Client: The target is the HipA N-terminal subdomain 1 domain-containing protein from Burkholderiales.

Target sequence: MNERVLQAYINDVLIGTLHEANGLWGFQYSHAWLENPNCYALSPHLPLTPNLVMDGATQRPVQWYFDNLLPEEGQRSLLAADAKIDRADAFGLLAYSGHATVFGN

Starting minibinder: VSVRRLYRHIMRVEDPDGKLLEEFPFSFLFSTDSDDESSFYREFRFLLREYFRRVLRRVRKKYPGKSFTIFIDFIILKA

The two are predicted to dock like this:
């Protein structure tokens, strides 16, 4: 079984875990996030629930949300070339670029 | 040796009751031969300001006369 997992943080707060196996993505909010008085859903299609939200064959709210965090067009190709992986491998691109420098708030 | 950095953010737009109205993910990819942090920071602030202006213009057009708050969240994914 080939499962890939990433821990998702917003502003240094763990909000949940992102999963991918056999091209199907899933996301589960952490208990800590769900109990946080400042919590919010990532997207209207990723509601606050303790349950694992799983993509299906045609509706892929998890993959759609996280793929949108990647650069588009030429910058995505540069990222893929740098990582030496296929630009279509969105999960792999997210994993490679997970060491981004922190700015903002 | 070149270093590439990806900066991932989401601009969230909420109404005064805290309801999510819009969401605008964005990321910037930089390359440098050095670790000059001030150069990265200056370029990042410029691009962020330009993107924020685009978001603000779109939100004002879509929700004319409506009050809202824009948040910028920084997203990190770790293995």
């Amino acid at each position: 079984m080939n499962e890939r997992v990433l821990q998702a943080y917003i502003n240094d707060v763990l909000i949940g875990t992102l999963h991918e196996a056999n091209g199907l993505w899933g996301f589960q909010y952490s208990h800590a996030w769900l109990e946080n008085p400042n919590c919010y859903a990532l997207s209207p299609h990723l509601p606050l629930t303790p349950n694992l939200v799983m993509d299906g064959a045609t509706q892929r709210p998890v993959q759609w949300y996280f793929d949108n965090l990647l650069p588009e067009e030429g910058q995505r190709s540069l990222l893929a070339a740098d990582a030496k992986i296929d630009r279509a491998d969105a999960f792999g691109l997210l994993a490679y670029s997970g060491h981004a420098t922190v700015f903002g708030n | 040796v070149s270093v590439r950095r990806l900066y991932r953010h989401i601009m969230r737009v909420e109404d005064p009751d805290g309801k999510l109205l819009e969401e605008f993910p964005f990321s910037f990819l930089f390359s440098t031969d050095s670790d000059d942090e001030s150069s990265f920071y200056r370029e990042f602030r410029f691009l962020l300001r330009e993107y924020f202006r685009r978001v603000l213009r779109r939100v004002r057009k879509k929700y004319p006369g409506k009050s809202f708050t824009i948040f910028i969240d920084f997203i990190i994914l770790k293995a």

Consultant: The structures and binding effects here may be plausible, but all are computed rather than measured.

Client: The first mutant has R8N in the binder's first strand and K19N in a loop. The starting design has no reliable pose, so neither residue has known contacts. Is predicted binding gained or reduced?

Consultant: Neither; it's about unchanged. Removing two positive charges leaves the pose unresolved, and the starting design remains the incumbent.

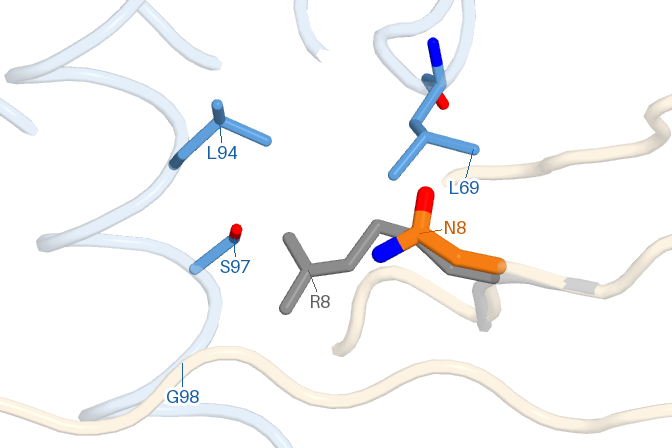
Binder edit R8N with target L69, L94, S97 and G98; in close-ups, old side chains are gray, new ones orange and target residues blue. The close-ups each come from a single predicted structure, whose polar contacts are dashed; the discussion ignores those that don't recur across predictions.

Client: If R4Q, S27V and I72G were made, one per strand, would you expect a stronger or weaker binder?

Consultant: Weaker. There is still no pose to explain it, though glycine can destabilize a strand.

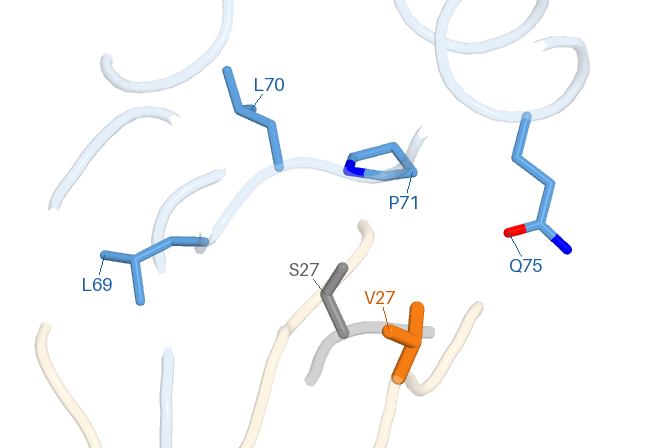
Binder edit S27V with target L69, L70, P71 and Q75.

Client: Do Y7W in the first strand and Y41W in the helix make a better or worse predicted binder?

Consultant: Neither; it stays comparable. The larger rings bring no definite docking, and the incumbent stands.

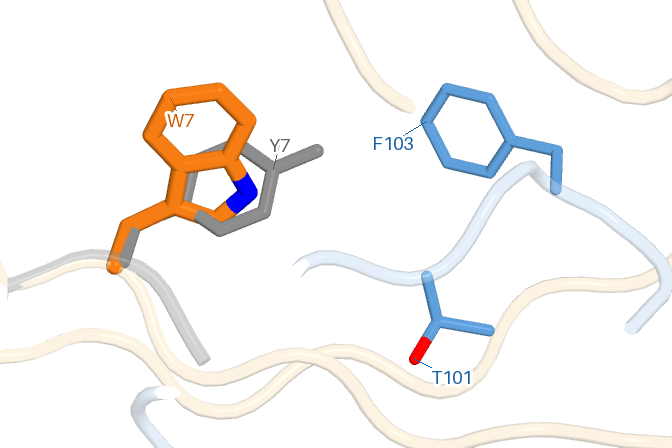
Binder edit Y7W with target T101 and F103.

Client: Do Y41F and F44M in the helix, with L77P in the third strand, weaken predicted binding?

Consultant: Yes, they do. The pose remains uncertain, but proline lacks a backbone NH and may disrupt the strand.

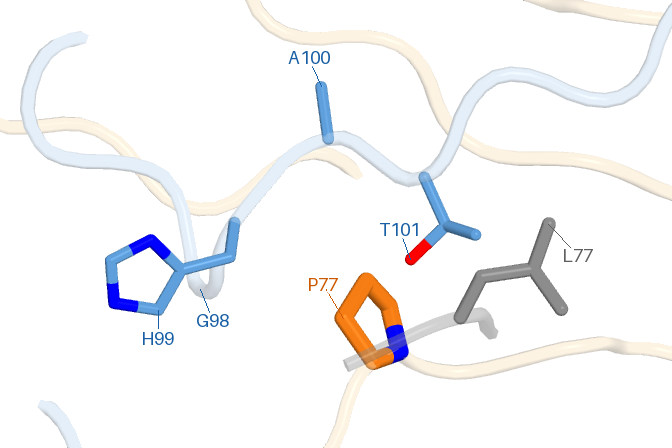
Binder edit L77P, the old binder laid onto the new pose, with target G98, H99, A100 and T101.

Client: Identify the predicted impact of F74V and K78R, both in the third strand.

Consultant: Binding strength is essentially unaffected. No dependable contacts emerge, so we keep the starting design.

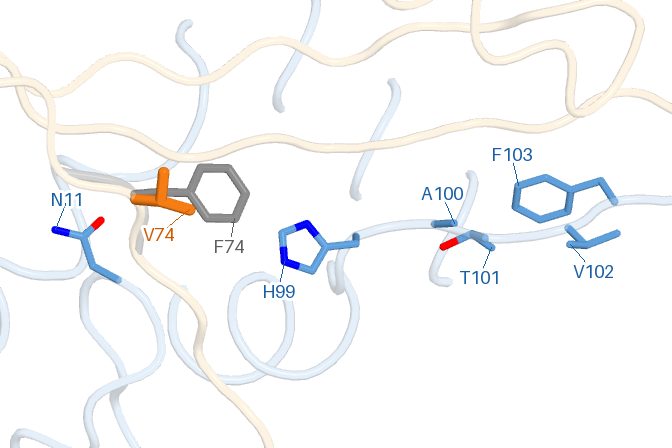
Binder edit F74V with target N11, V102 and F103.

Client: Is the binder improved by S2I in the opening loop, E23I in the second strand and F40L in the helix?

Consultant: It appears so, greatly, in the predictions, and this becomes the incumbent. A pose emerges, with I2 against target N105 and I23 against target Y40 and L42, while binder L40 makes no lasting contact. Isoleucine plausibly suits that hydrophobic patch better than glutamate, but no edit is isolated.

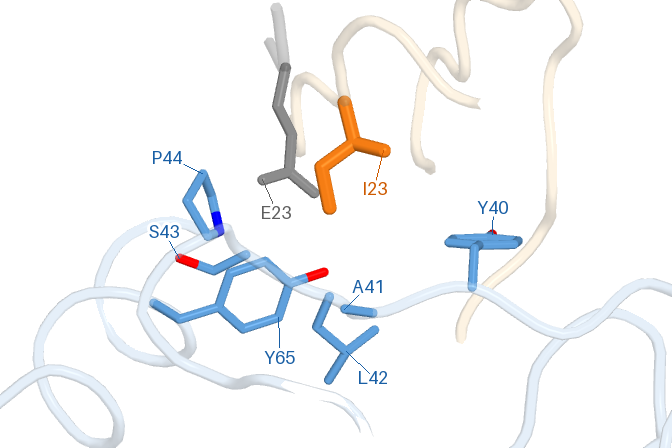
Binder edit E23I with target Y40, L42 and Y65.

Client: R8 rests on target L69 and hydrogen-bonds to its backbone and to target S97. I76, in the third strand, pairs backbones with target Y9. Is predicted binding gained or reduced with R8L and I76R?

Consultant: Gained, so both carry forward. L8 still touches L69 but gives up the hydrogen bonds. R76 keeps the pairing and also lies against Y9. That packing may help, as may removing a charge beside L69; the credit can't be divided.

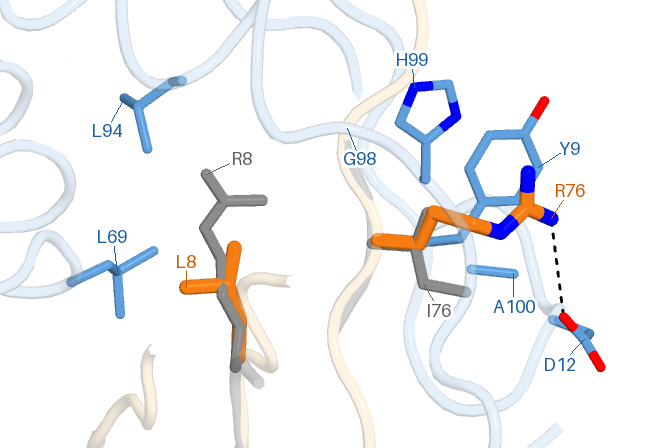
Binder edits I76R and R8L with target Y9, L69 and L94.

Client: Loop residue L20 touches target Y40, and second-strand P25 touches target Y65 and L69. With L20Y and P25R, would you expect stronger or weaker binding?

Consultant: Weaker. Y20 shifts to target P44, and R25 keeps proline's partners. Binder L29 also loses its backbone hydrogen bond to target Q75. Arginine may suit this largely nonpolar surface poorly, or leaving Y40 may be the cost.

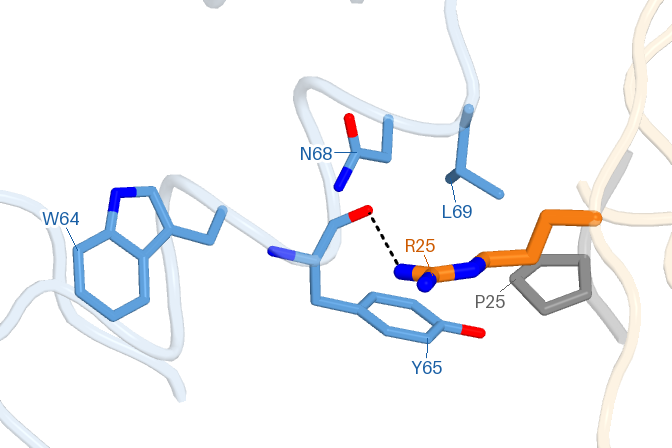
Binder edit P25R with target Y65, N68 and L69.

Client: In the binder's first strand, L6 contacts target P71 and S97, and R12 contacts target Y40. Do L6I and R12T make a better or worse predicted binder?

Consultant: A worse binder. Both keep their partners and I6 adds target L79, but binder I10 loses Y40, and the bond to target Q75 goes. The beta-branched replacements may shift how the strand sits.

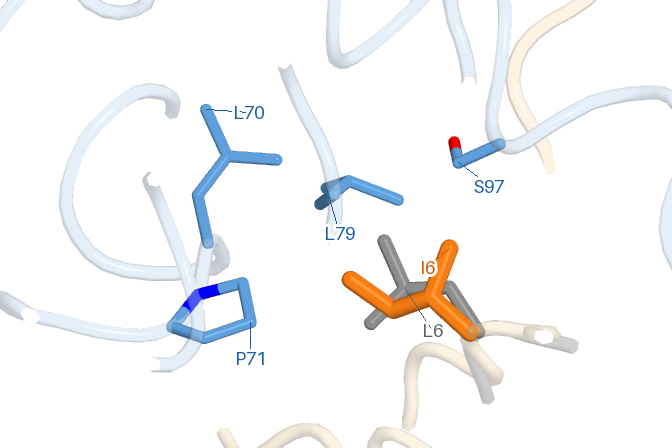
Binder edit L6I with target P71, L79 and S97.

Client: R76 lies against target Y9 and pairs with its backbone, while K78 pairs with target Q7. Do R76W and K78E weaken predicted binding?

Consultant: Yes, they do. Those contacts all survive, so they don't explain it. Replacing two positive side chains with a neutral and a negative one might matter.

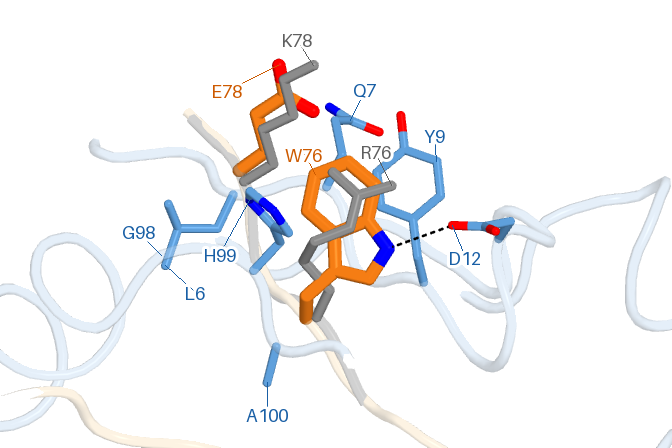
Binder edits R76W and K78E with target Q7, Y9 and D12.

Client: Binder L40 has no lasting contact. Third-strand D73 touches target I10 and N11 and hydrogen-bonds to target N11 and Y40. Identify the predicted impact of L40V and D73E.

Consultant: Binding strength decreases. V40 stays off the target. E73 keeps the hydrogen bonds but packs against Y40 instead of N11, and binder I10 and I23 both lose Y40. The longer acid may crowd them out, though valine is also a poorer helix former.

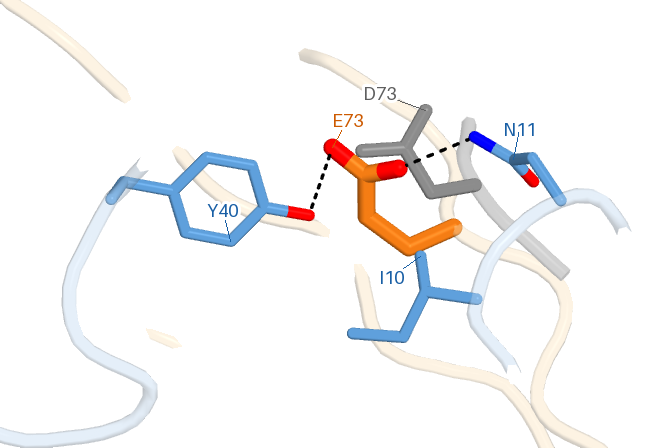
Binder edit D73E with target I10, N11 and Y40.

Client: First-strand I10 and R12 both lean on target Y40. Is the binder improved by I10L and R12F?

Consultant: It appears not; predicted binding worsens sharply. F12 keeps Y40, but L10 only grazes target I10, Y40, L42 and Y65, and the bond to target Q75 disappears. Isoleucine's shape may matter here, though R12F could share the blame.

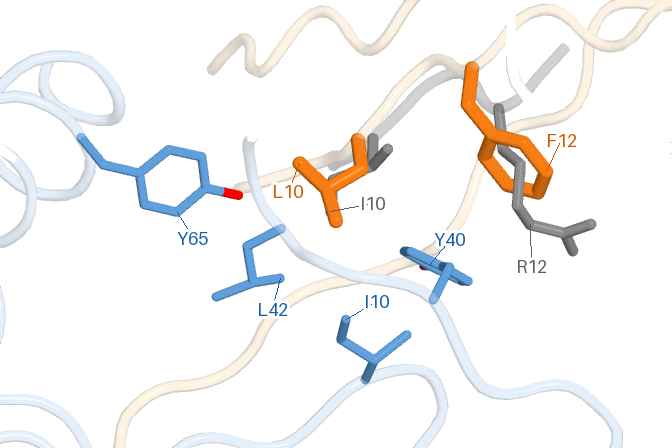
Binder edits I10L and R12F with target I10, Y40, L42 and Y65.

Client: First-strand R5 has no persistent contact, and F74 hydrogen-bonds through its backbone to target N11. Is predicted binding gained or reduced with R5L and F74I?

Consultant: Reduced. L5 merely brushes target A100 and T101, and I74 keeps the backbone bonds. Some packing appears elsewhere, but binder I10 loses target Y40, which may outweigh it.

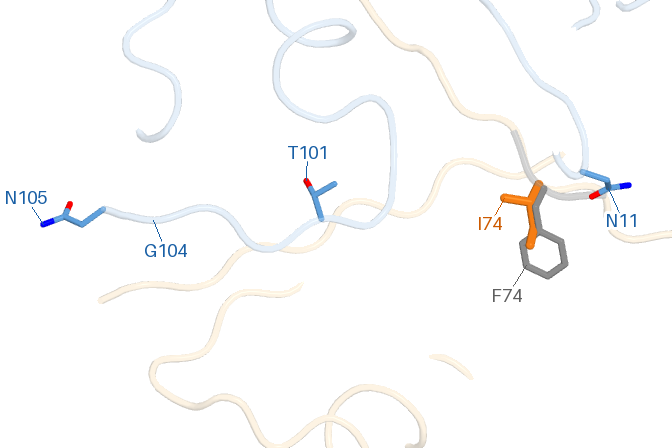
Binder edit F74I with target N11, T101 and G104.

Client: Binder I10 sits against target Y40, while binder Y41 makes no regular contact. With I10E and Y41V, would you expect stronger or weaker binding?

Consultant: Weaker. V41 remains away from the interface. E10 hydrogen-bonds to target Y65 but leaves Y40, and binder I23 loses target Y40 and L42. A new polar bond probably can't repay disturbing that hydrophobic cluster.

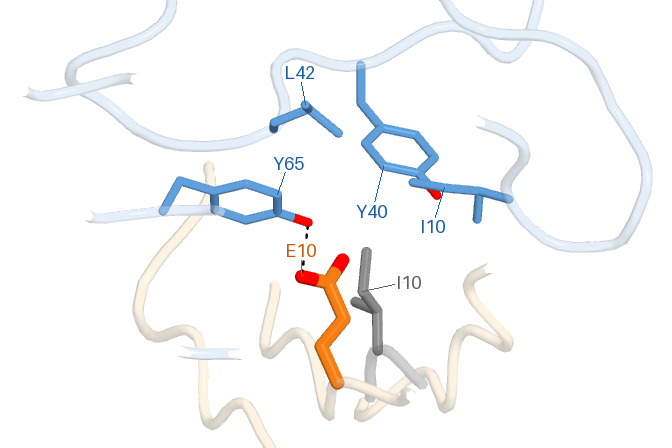
Binder edit I10E with target Y40, L42 and Y65.

Client: Y7 has no stable contact, R12 touches target Y40, and L77 nestles among target L6, A8, F66 and L94. Do Y7F, R12K and L77K make a better or worse predicted binder?

Consultant: A far worse binder, with no trustworthy pose left. Putting lysine's charge into that nonpolar pocket is the likeliest cause, since the other edits are conservative, but it isn't tested alone.

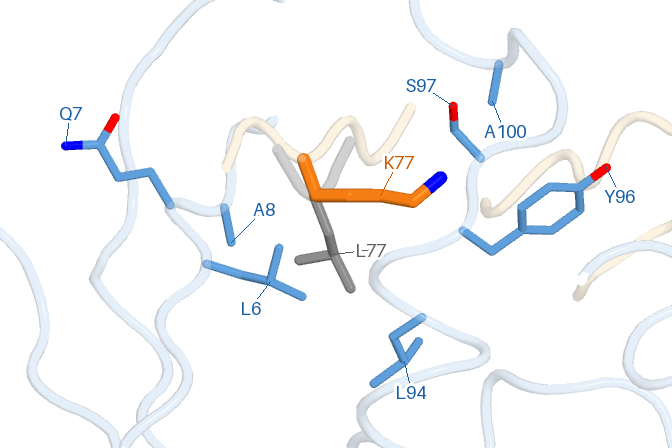
Binder edit L77K with target L6, A8 and L94.

Client: L8 touches target L69, and F74 bonds through its backbone to target N11. Do L8N and F74T weaken predicted binding?

Consultant: No, they strengthen it, and this mutant becomes the incumbent. N8 hydrogen-bonds to the backbone of L69, T74 keeps the N11 bonds, and binder I75 gains target I10. Asparagine may restore arginine's backbone bond without its charge, while threonine suits strands; either could contribute. Asparagine showed no benefit in the first mutant, perhaps because that one lacked a settled pose.

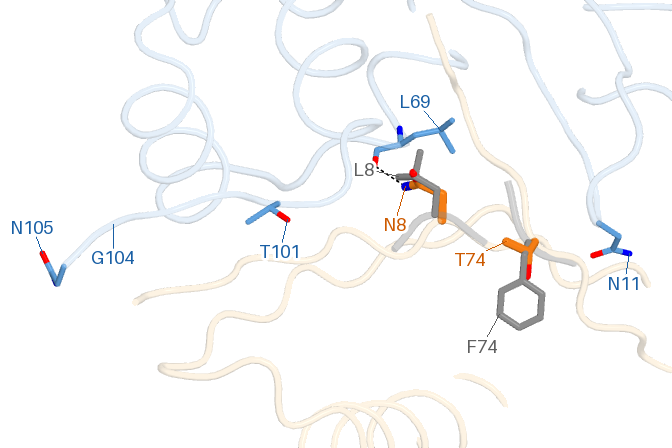
Binder edits F74T and L8N with target N11, L69 and T101.

Client: Second-strand S27 hydrogen-bonds to the backbone of target L69, and L77 occupies its pocket. Identify the predicted impact of S27P and L77V.

Consultant: Binding strength decreases greatly. P27 touches target L69, L70 and P71 but can't donate the hydrogen bond, and binder P25 loses target Y65. V77 reaches only target L6 and F66. Either the lost bond or the emptier pocket could be responsible.

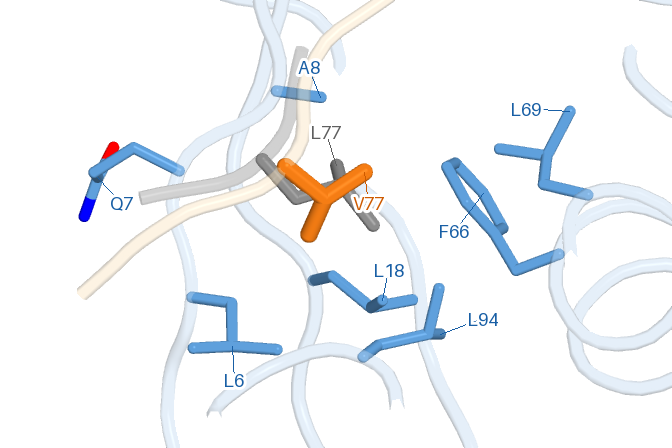
Binder edit L77V with target L6, A8, F66 and L94.

Client: Helix residue K61 makes no lasting contact, and L77 touches target L6, A8, F66 and L94. Is the binder improved by K61R and L77V?

Consultant: It appears not; predicted binding hardly changes, so the incumbent stays. R61 remains off the target, and V77 again loses A8 and L94, with some packing gained elsewhere. Valine seems tolerated, which points to S27P as the main cause of the previous drop.

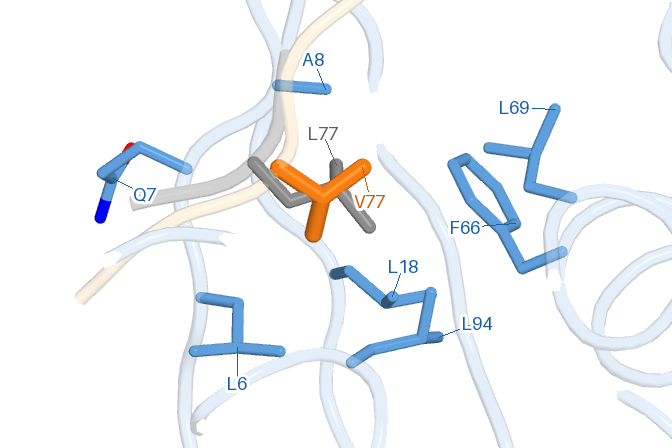
Binder edit L77V with target L6, F66, L69 and L94.

Client: Which design is best overall, and what does this target want?

Consultant: The incumbent, carrying S2I, R8N, E23I, F40L, F74T and I76R. It has a confidently modelled interface and far better predicted binding than the start.

Final sequence: VIVRRLYNHIMRVEDPDGKLLEIFPFSFLFSTDSDDESSLYREFRFLLREYFRRVLRRVRKKYPGKSFTIFIDTIRLKA

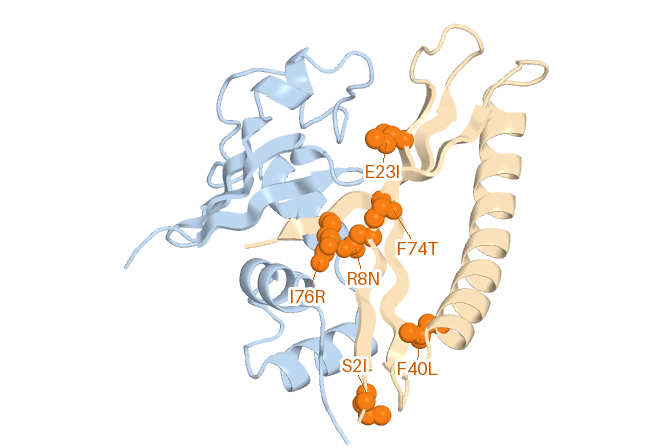
The final complex, with the target pale blue, the binder pale orange and side chains that differ from the start as orange spheres.

Consultant: The predictions favor a binder strand that extends the target's sheet, with T74, R76 and K78 pairing backbones with target N11, Y9 and Q7. Position 77 needs a hydrophobic side chain, leucine or valine, facing target L6 and F66. Around target Y40 they favor isoleucine at binder positions 10 and 23, arginine at 12 and the short acid D73.

Small polar donors, N8 and S27, suit the backbone of target L69. Binder L6, P25 and L29 cover target P71, Y65 and Q75 nearby, while binder R4 forms a salt bridge with target D82.

Most of these preferences are inferred from combined edits. They argue against proline at 27 or 77, charge at 10, 23 or 77, and even conservative swaps that loosen the packing around target Y40.